The target is a type II toxin-antitoxin system HicA family toxin from a Chloroflexota bacterium.

Target sequence: MTLRSRYQRTLERIFARPTASDIRWAEVISLMRALDVEISEGSGSRVRFRRDTISAIVHRRHPRPVLSQPAVRTVANFFNDIGVSP

Starting minibinder sequence: SEEIIDRILEALYDRINSLRRRLIRRALRIIDAAGEDPGSREELYRRAQELIDAKFERLLDILEARVFRLLSGDDDDSEEELVEEIEELLLE

Computed backbone of the complex, before any changes:
């Protein structure tokens, strides 16, 4: 799977240690779409990511434009589960 | 206090995603063992995932509401009740 440099950089930041606190929701949504991940909004402020039988739910706090550190870790785990790593 | 909420929510979402993944894998193994044809199996996979996801979203609703109530100081006693609500929900 080949990604443009912008998406590769976002992916690297998602896996960075210590956990990044500056990753924007727009960056994650764009990366998920580039990887053909299904994105849906559940009840409340929840965002679901799904590919095949693998899913994750993250809490999106409006109006915050960046992911919380727990959300970043959940996204990283989701990518590991679908076989995507930087 | 917002830092405390973040820490609790982090643990909650981590645990919920782990439990969901484990339950989905178990459901898929049961469906595989049933010996259905491939078309029926795929539909059962999808339906199982939808049902499991719906249950875990309800569980998150309950747990988040409890976390906010506990942190407001309204209710000191509720961990045991919360466990019972979780167990009841999972048995549905």

Every structure and every effect on binding described here comes from a prediction of the complex, and none has been measured.

## Round 1

The binder's first helix takes a change of Y to L at position 13, and computed binding goes down. Leucine keeps the site hydrophobic while giving up the aromatic ring and hydroxyl. Neither the starting design nor the variant can be placed reliably on the target, so the drop cannot be traced to a contact. The starting design remains the parent sequence.

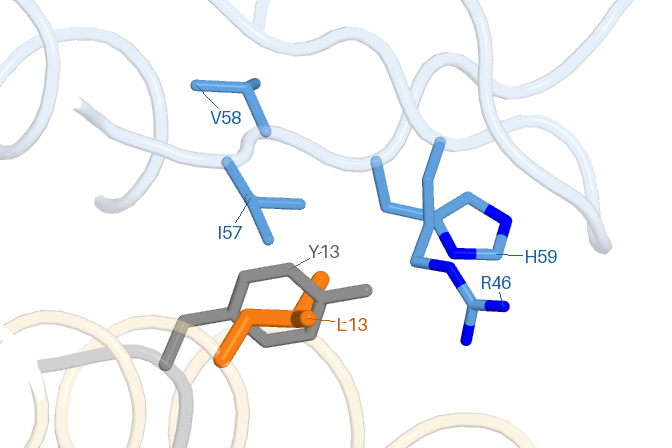
Y to L at binder position 13 near target R46, I57, V58 and H59, with the old side chain in gray, the new one in orange and target residues in blue. The close-ups each come from a single predicted structure, whose polar contacts are dashed; the discussion ignores those that don't recur across predictions.

## Round 2

With I to F at position 5 and R to K at position 20, both in the first helix, computed binding stays about level. One change enlarges a hydrophobic side chain and the other preserves a positive charge. The binder's placement is still uncertain, and neither is kept.

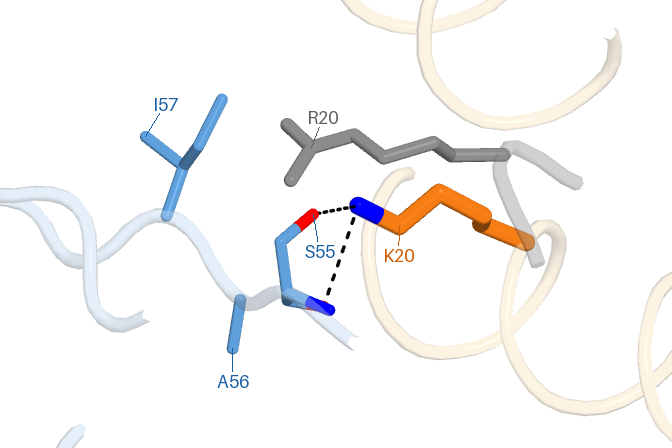
R to K at binder position 20, with target S55, A56 and I57.

## Round 3

This round combines Y to Q at position 13 and N to F at position 17 in the first helix with L to F at position 60 in the second. Computed binding falls. There is no dependable arrangement of the two chains to inspect, and the effects of the three changes cannot be separated. All are dropped.

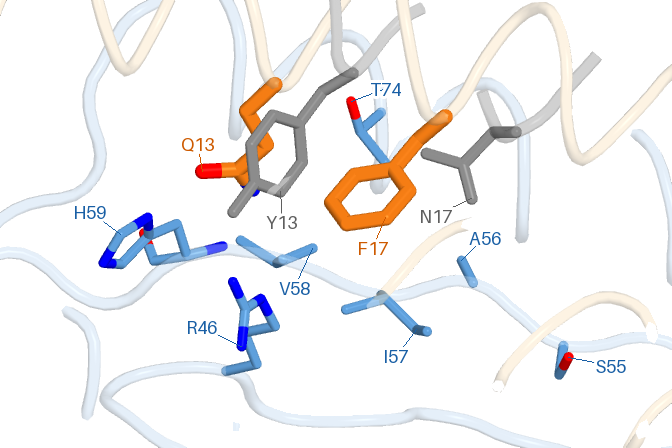
Y to Q at binder position 13 and N to F at position 17, with target R46, S55, A56, I57, V58, H59 and T74.

## Round 4

Changing D to E at position 53, in the second helix, leaves computed binding essentially where it was. The acid gains one methylene of reach, but the binder still finds no well-defined seat on the target. The parent sequence keeps D53.

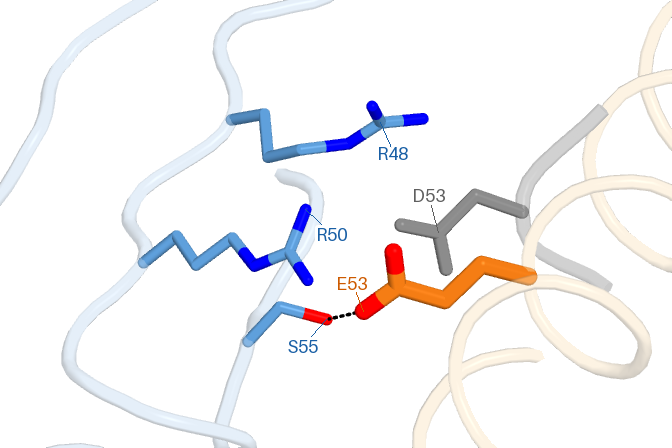
D to E at binder position 53, with target R48, R50 and S55.

## Round 5

The changes are I to M at position 5, Y to E at position 13 and D to Y at position 61, and together they lower computed binding. In effect, the first helix exchanges a ring for an acid while the second does the reverse. The complex remains too uncertain to explain the loss, and the set is discarded.

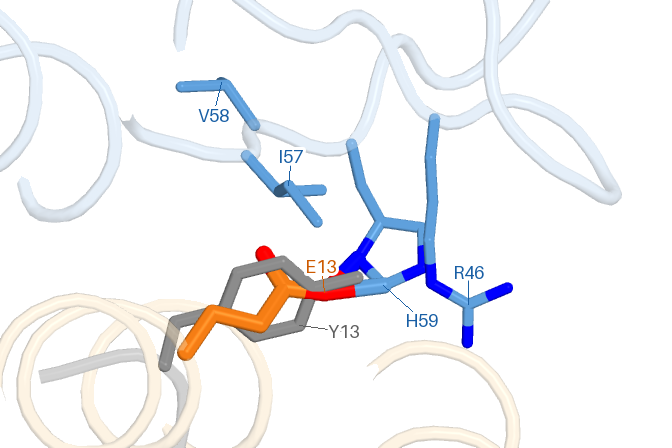
Y to E at binder position 13, with target R46, I57, V58 and H59.

## Round 6

Y to E at position 13 is now made alone, and computed binding goes down. This change is therefore unfavorable in the starting design without its companions from round 5, though there are again no trustworthy contacts to say why. Y13 stays in the parent sequence.

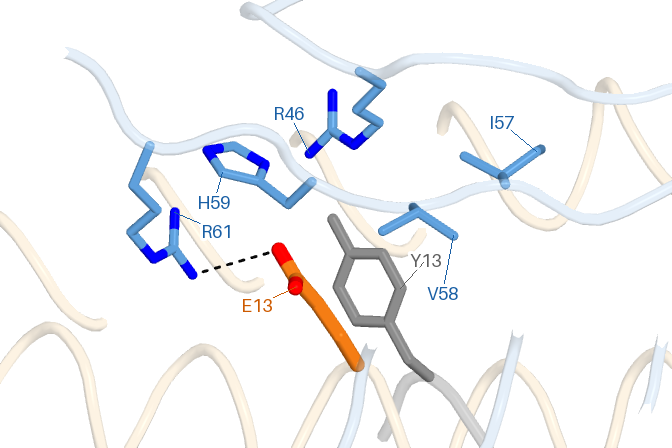
Y to E at binder position 13, with target R46, I57, V58, H59 and R61.

## Round 7

A change of E to D at position 57, in the second helix, sends computed binding sharply up. The binder now settles into a well-defined position, with its D57 forming salt bridges to target R46 and R48.

These arginines lie two apart in a strand, so they project from the same face and offer a concentrated positive patch. Glutamate carries the same charge as aspartate, which suggests that geometry makes the difference: the shorter, less flexible side chain may hold its carboxylate where both arginines can reach it. The variant becomes the parent sequence.

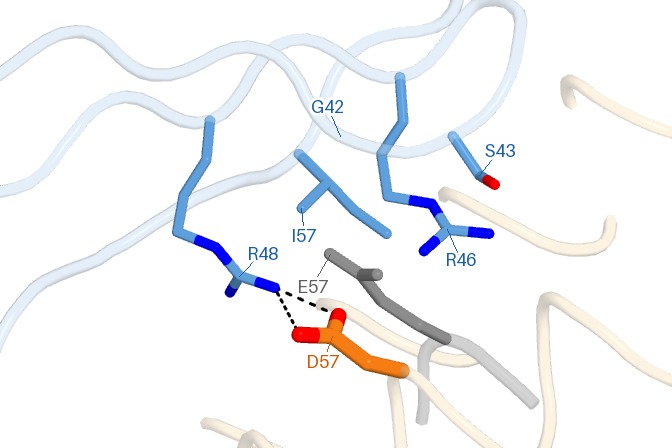
E to D at binder position 57, with target G42, S43, R46, R48 and I57.

## Round 8

Computed binding rises when the first helix receives E to Q at position 2 and R to K at position 21. Binder E2 had a salt bridge to target R64, whereas the neutral Q2 has no lasting partner. Binder K21 retains the salt bridge that arginine made with D81, on a target helix, so either base can serve there.

The contacts do not account for the gain, since the only clear difference is a lost charge pair. Both changes are carried forward.

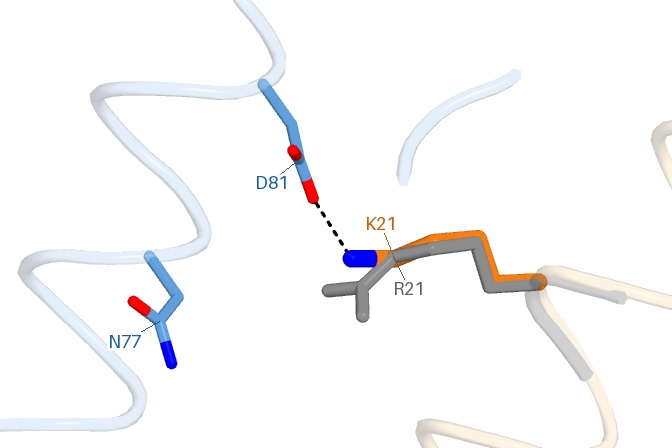
R to K at binder position 21, with target N77 and D81.

## Round 9

On its own, L to F at position 60 in the second helix brings computed binding down steeply. The leucine rested against target R46, and the larger phenylalanine touches both R46 and I57. Around it, binder D57 loses its salt bridge to R46, and binder N17 replaces I16 against target I57. Binder R20 also moves away from the like-charged target R50, without rescuing the result.

A plausible reading is that, in this parent sequence, making room for the ring disturbs the pairing of D57 with R46, which costs more than the added packing returns. The change is not kept.

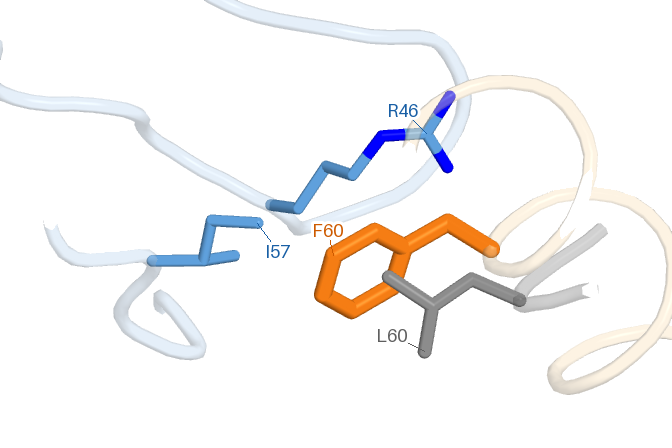
L to F at binder position 60, with target R46 and I57.

## Round 10

Y to F at position 45 is paired with L to F at position 60, both in the second helix. Computed binding drops far below that of the parent sequence. Binder Y45 had no persistent contact with the target and L60 lay against target R46, but the variant can no longer be positioned with confidence. F60 alone already causes a large drop in this background, so little can be concluded about the tyrosine's hydroxyl. Both changes are dropped.

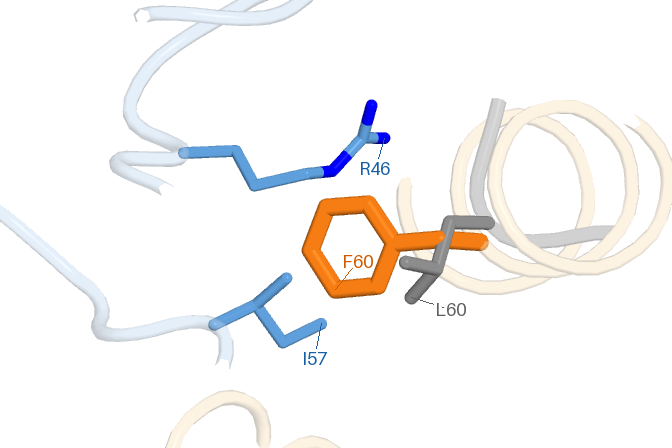
L to F at binder position 60, made alongside the change at position 45, with target R46 and I57.

## Round 11

This round makes E to D at position 10 and Y to A at position 13 in the first helix, plus E to Q at position 92 at the binder's C-terminus. Computed binding goes up.

Binder Y13 spread across target R46, I57, V58 and H59, while alanine touches only I57. Binder D10 keeps the hydrogen bond to target S68 and packs against P70 instead of H59. Position 92 has no regular target partner in either form.

Nearby contacts shift as well. Binder D6 leaves target H59 for a salt bridge with R61, binder Q2 hydrogen bonds to R61, and binder L9 gains a backbone hydrogen bond with H59. Binder I16 loses touch with target I57. Smaller side chains may let the helix lie more comfortably along the strand, although no single change can be credited. All three enter the parent sequence.

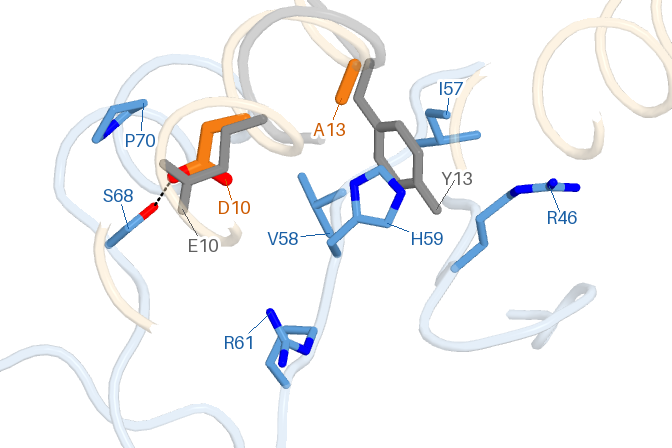
Y to A at binder position 13 and E to D at position 10, with target R46, I57, V58, H59, R61, S68 and P70.

## Round 12

Q to R at position 2 and D to Q at position 61 produce a large fall in computed binding. In the parent sequence, binder Q2 hydrogen bonds to target R61, and binder D61 forms a salt bridge with target R46. The variant has no reliable placement.

Both changes make the binder more positive where it faces arginines, one by adding a base and the other by removing an acid. Either could be responsible, and neither is retained.

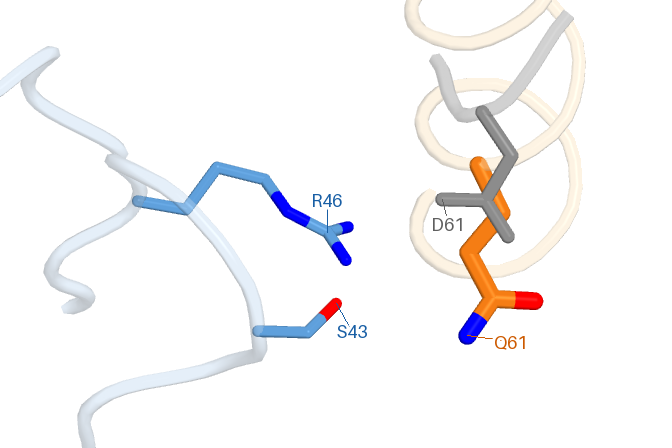
D to Q at binder position 61, with target S43 and R46.

## Round 13

The changes are D to S at position 10, D to Y at position 61 and E to Y at position 64. Computed binding goes down heavily, and the complex becomes ill-defined.

In the parent sequence, binder D10 hydrogen bonds to target S68 and sits against P70. On the second helix, D61 and E64 both pair with target R46, and E64 also hydrogen bonds to target H59. Serine and tyrosine can form hydrogen bonds but supply no negative charge, and the two rings add considerable bulk. Weaker charge complementarity is a likely cause, though the individual costs are unknown. The parent sequence keeps its acids.

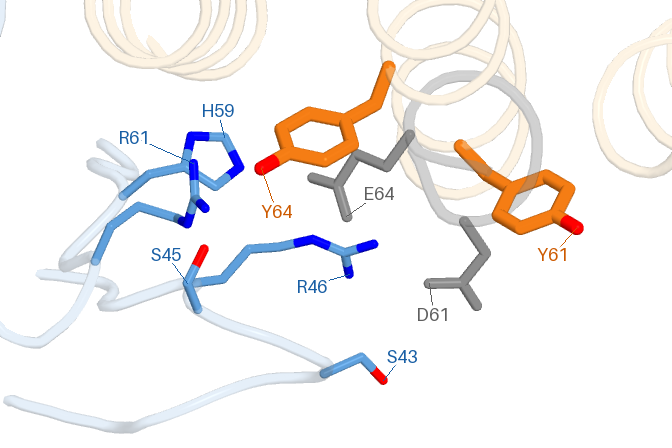
E to Y at binder position 64 and D to Y at position 61, with the variant laid onto the earlier design's pose beside target S43, S45, R46, H59 and R61.

## Round 14

A single change in the first helix, D to V at position 6, cuts computed binding sharply. The aspartate formed a salt bridge with target R61, which valine can only lean against. Binder D10 picks up packing and hydrogen bonds with target H59, but other contacts give way: binder L9 loses its backbone hydrogen bond with H59, A13 leaves target I57, and D57 no longer pairs with target R46.

A branched, nonpolar side chain seems poorly suited to this polar patch, and the disturbance reaches the second helix. D6 is retained.

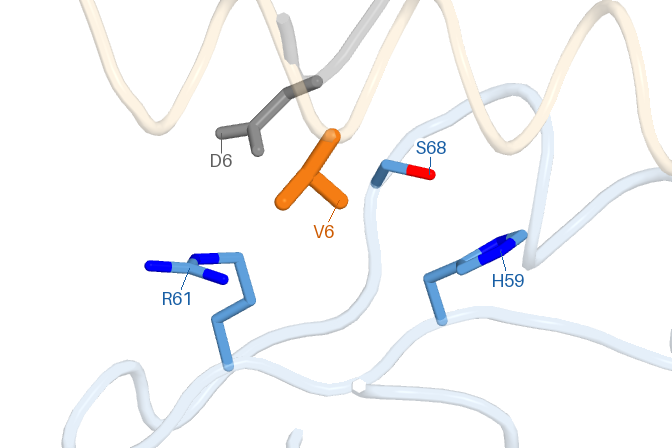
D to V at binder position 6, with target H59, R61 and S68.

## Round 15

R to Q at position 20 in the first helix comes with Q to V at position 49 and L to F at position 60 in the second. Computed binding climbs.

Binder R20 hydrogen bonded to the backbone of target T53 and packed against S55, but it held a positive charge close to target R48 and R50. Glutamine removes that likely repulsion and hydrogen bonds to R48. Binder V49 exchanges a hydrogen bond to R50 for packing against it, and stays in contact with T53. F60 touches target R46 and I57, as leucine does in this parent sequence.

Elsewhere, binder I16 returns to target I57 and binder Y45 meets target T53. Binder D6 trades its salt bridge with R61 for a hydrogen bond to H59, and the hydrogen bonds from Q2 and L9 disappear.

The phenylalanine that was costly in round 9 is tolerated here, perhaps because its neighbors have changed, but nothing shows that it helps. All three changes are carried forward.

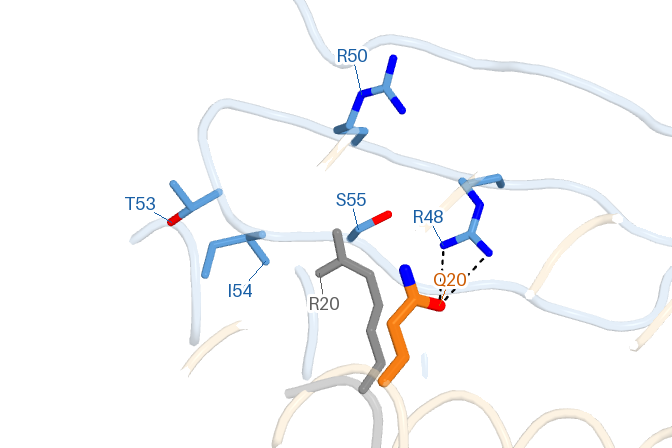
R to Q at binder position 20, with target R48, R50, T53, I54 and S55.

## Round 16

The first helix takes D to E at position 6, A to F at position 13 and I to L at position 16, and computed binding plunges. Binder E6 forms salt bridges with target R61 and R64, giving up the hydrogen bond to H59. Binder F13 covers target R46, I57, V58 and H59, much as tyrosine once did, while L16 loses its hold on target I57 and binder N17 moves in.

On the second helix, D57 gains a backbone hydrogen bond with target R46 but stops packing against R48, and E64 comes away from target G44. The ring may wedge the binder out of its preferred fit, though the other changes could share the blame. None is kept.

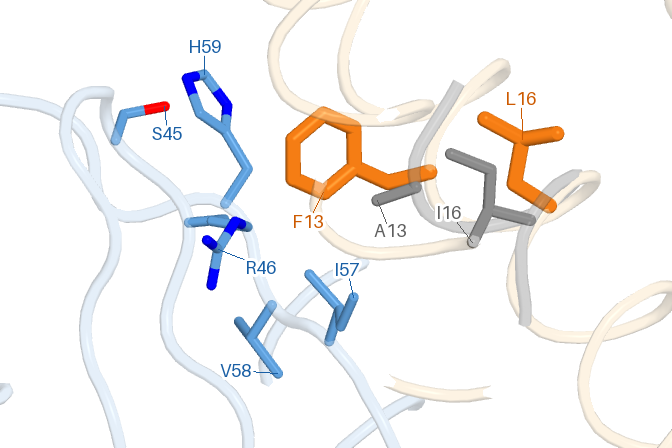
A to F at binder position 13 and I to L at position 16, with target S45, R46, I57, V58 and H59.

## Round 17

Computed binding hardly moves with I to V at position 16, A to T at position 34 and E to N at position 87. Binder V16 still packs against target I57. Position 34 in the first helix and position 87 in the third make no sustained target contact before or after. Binder Y45 loses contact with target T53, and binder D53 loses a backbone hydrogen bond with target R48, at little apparent cost. The parent sequence is left as it is.

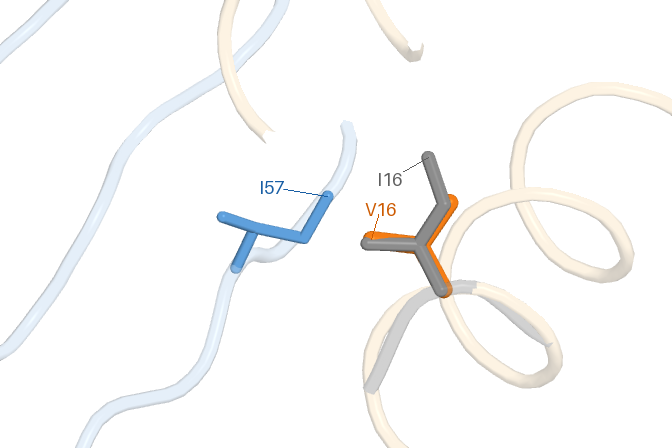
I to V at binder position 16, with target I57.

## The resulting design and the target's preferences

The best design is the one from round 15, which also carries the changes from rounds 7, 8 and 11. Its computed binding is far above that of the starting design, and its interface is predicted with confidence.

Final sequence: SQEIIDRILDALADRINSLQKRLIRRALRIIDAAGEDPGSREELYRRAVELIDAKFDRLFDILEARVFRLLSGDDDDSEEELVEEIEELLLQ

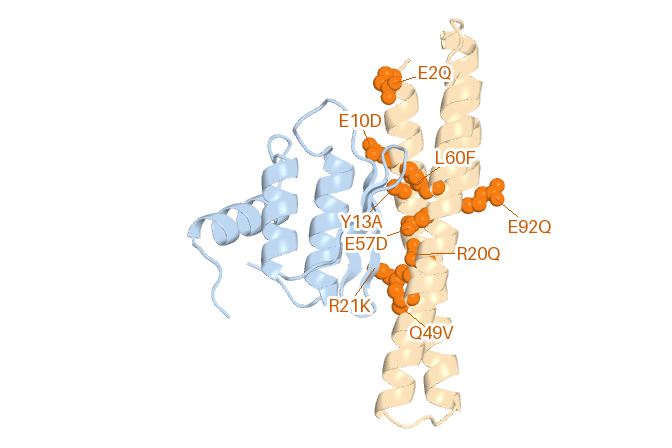
The whole final complex, with the target in pale blue, the binder in pale orange and the side chains that differ from the start as orange spheres.

Above all, the predictions favor acids along the second helix, facing the target's arginine-rich strand. Binder D53 pairs with target R48 and R50, D57 with R46 and R48, and D61 with R46, while E64 hydrogen bonds to S45 in the adjoining loop. The clearest single preference is for aspartate over glutamate at position 57.

On the first helix, the predictions favor acids at positions 6 and 10, beside target H59 and R61, and a base at position 21, opposite target D81. Neutral, polar side chains fit between them: binder N17 hydrogen bonds to the backbone of target I57, and Q20 to target R48.

The hydrophobic contacts center on target I57, which is met by binder A13, I16 and F60. Valine appears acceptable at position 16, and the small residue at position 13 is supported only in combination with other changes. Binder L9 rests on target H59, while L28, Y45 and V49 gather around target T53.

The predictions argue against removing the interface acids or placing positive charge beside the target's arginines. They also call for caution with aromatic rings at positions 13 and 60, where wider contact with the target can come with much lower computed binding.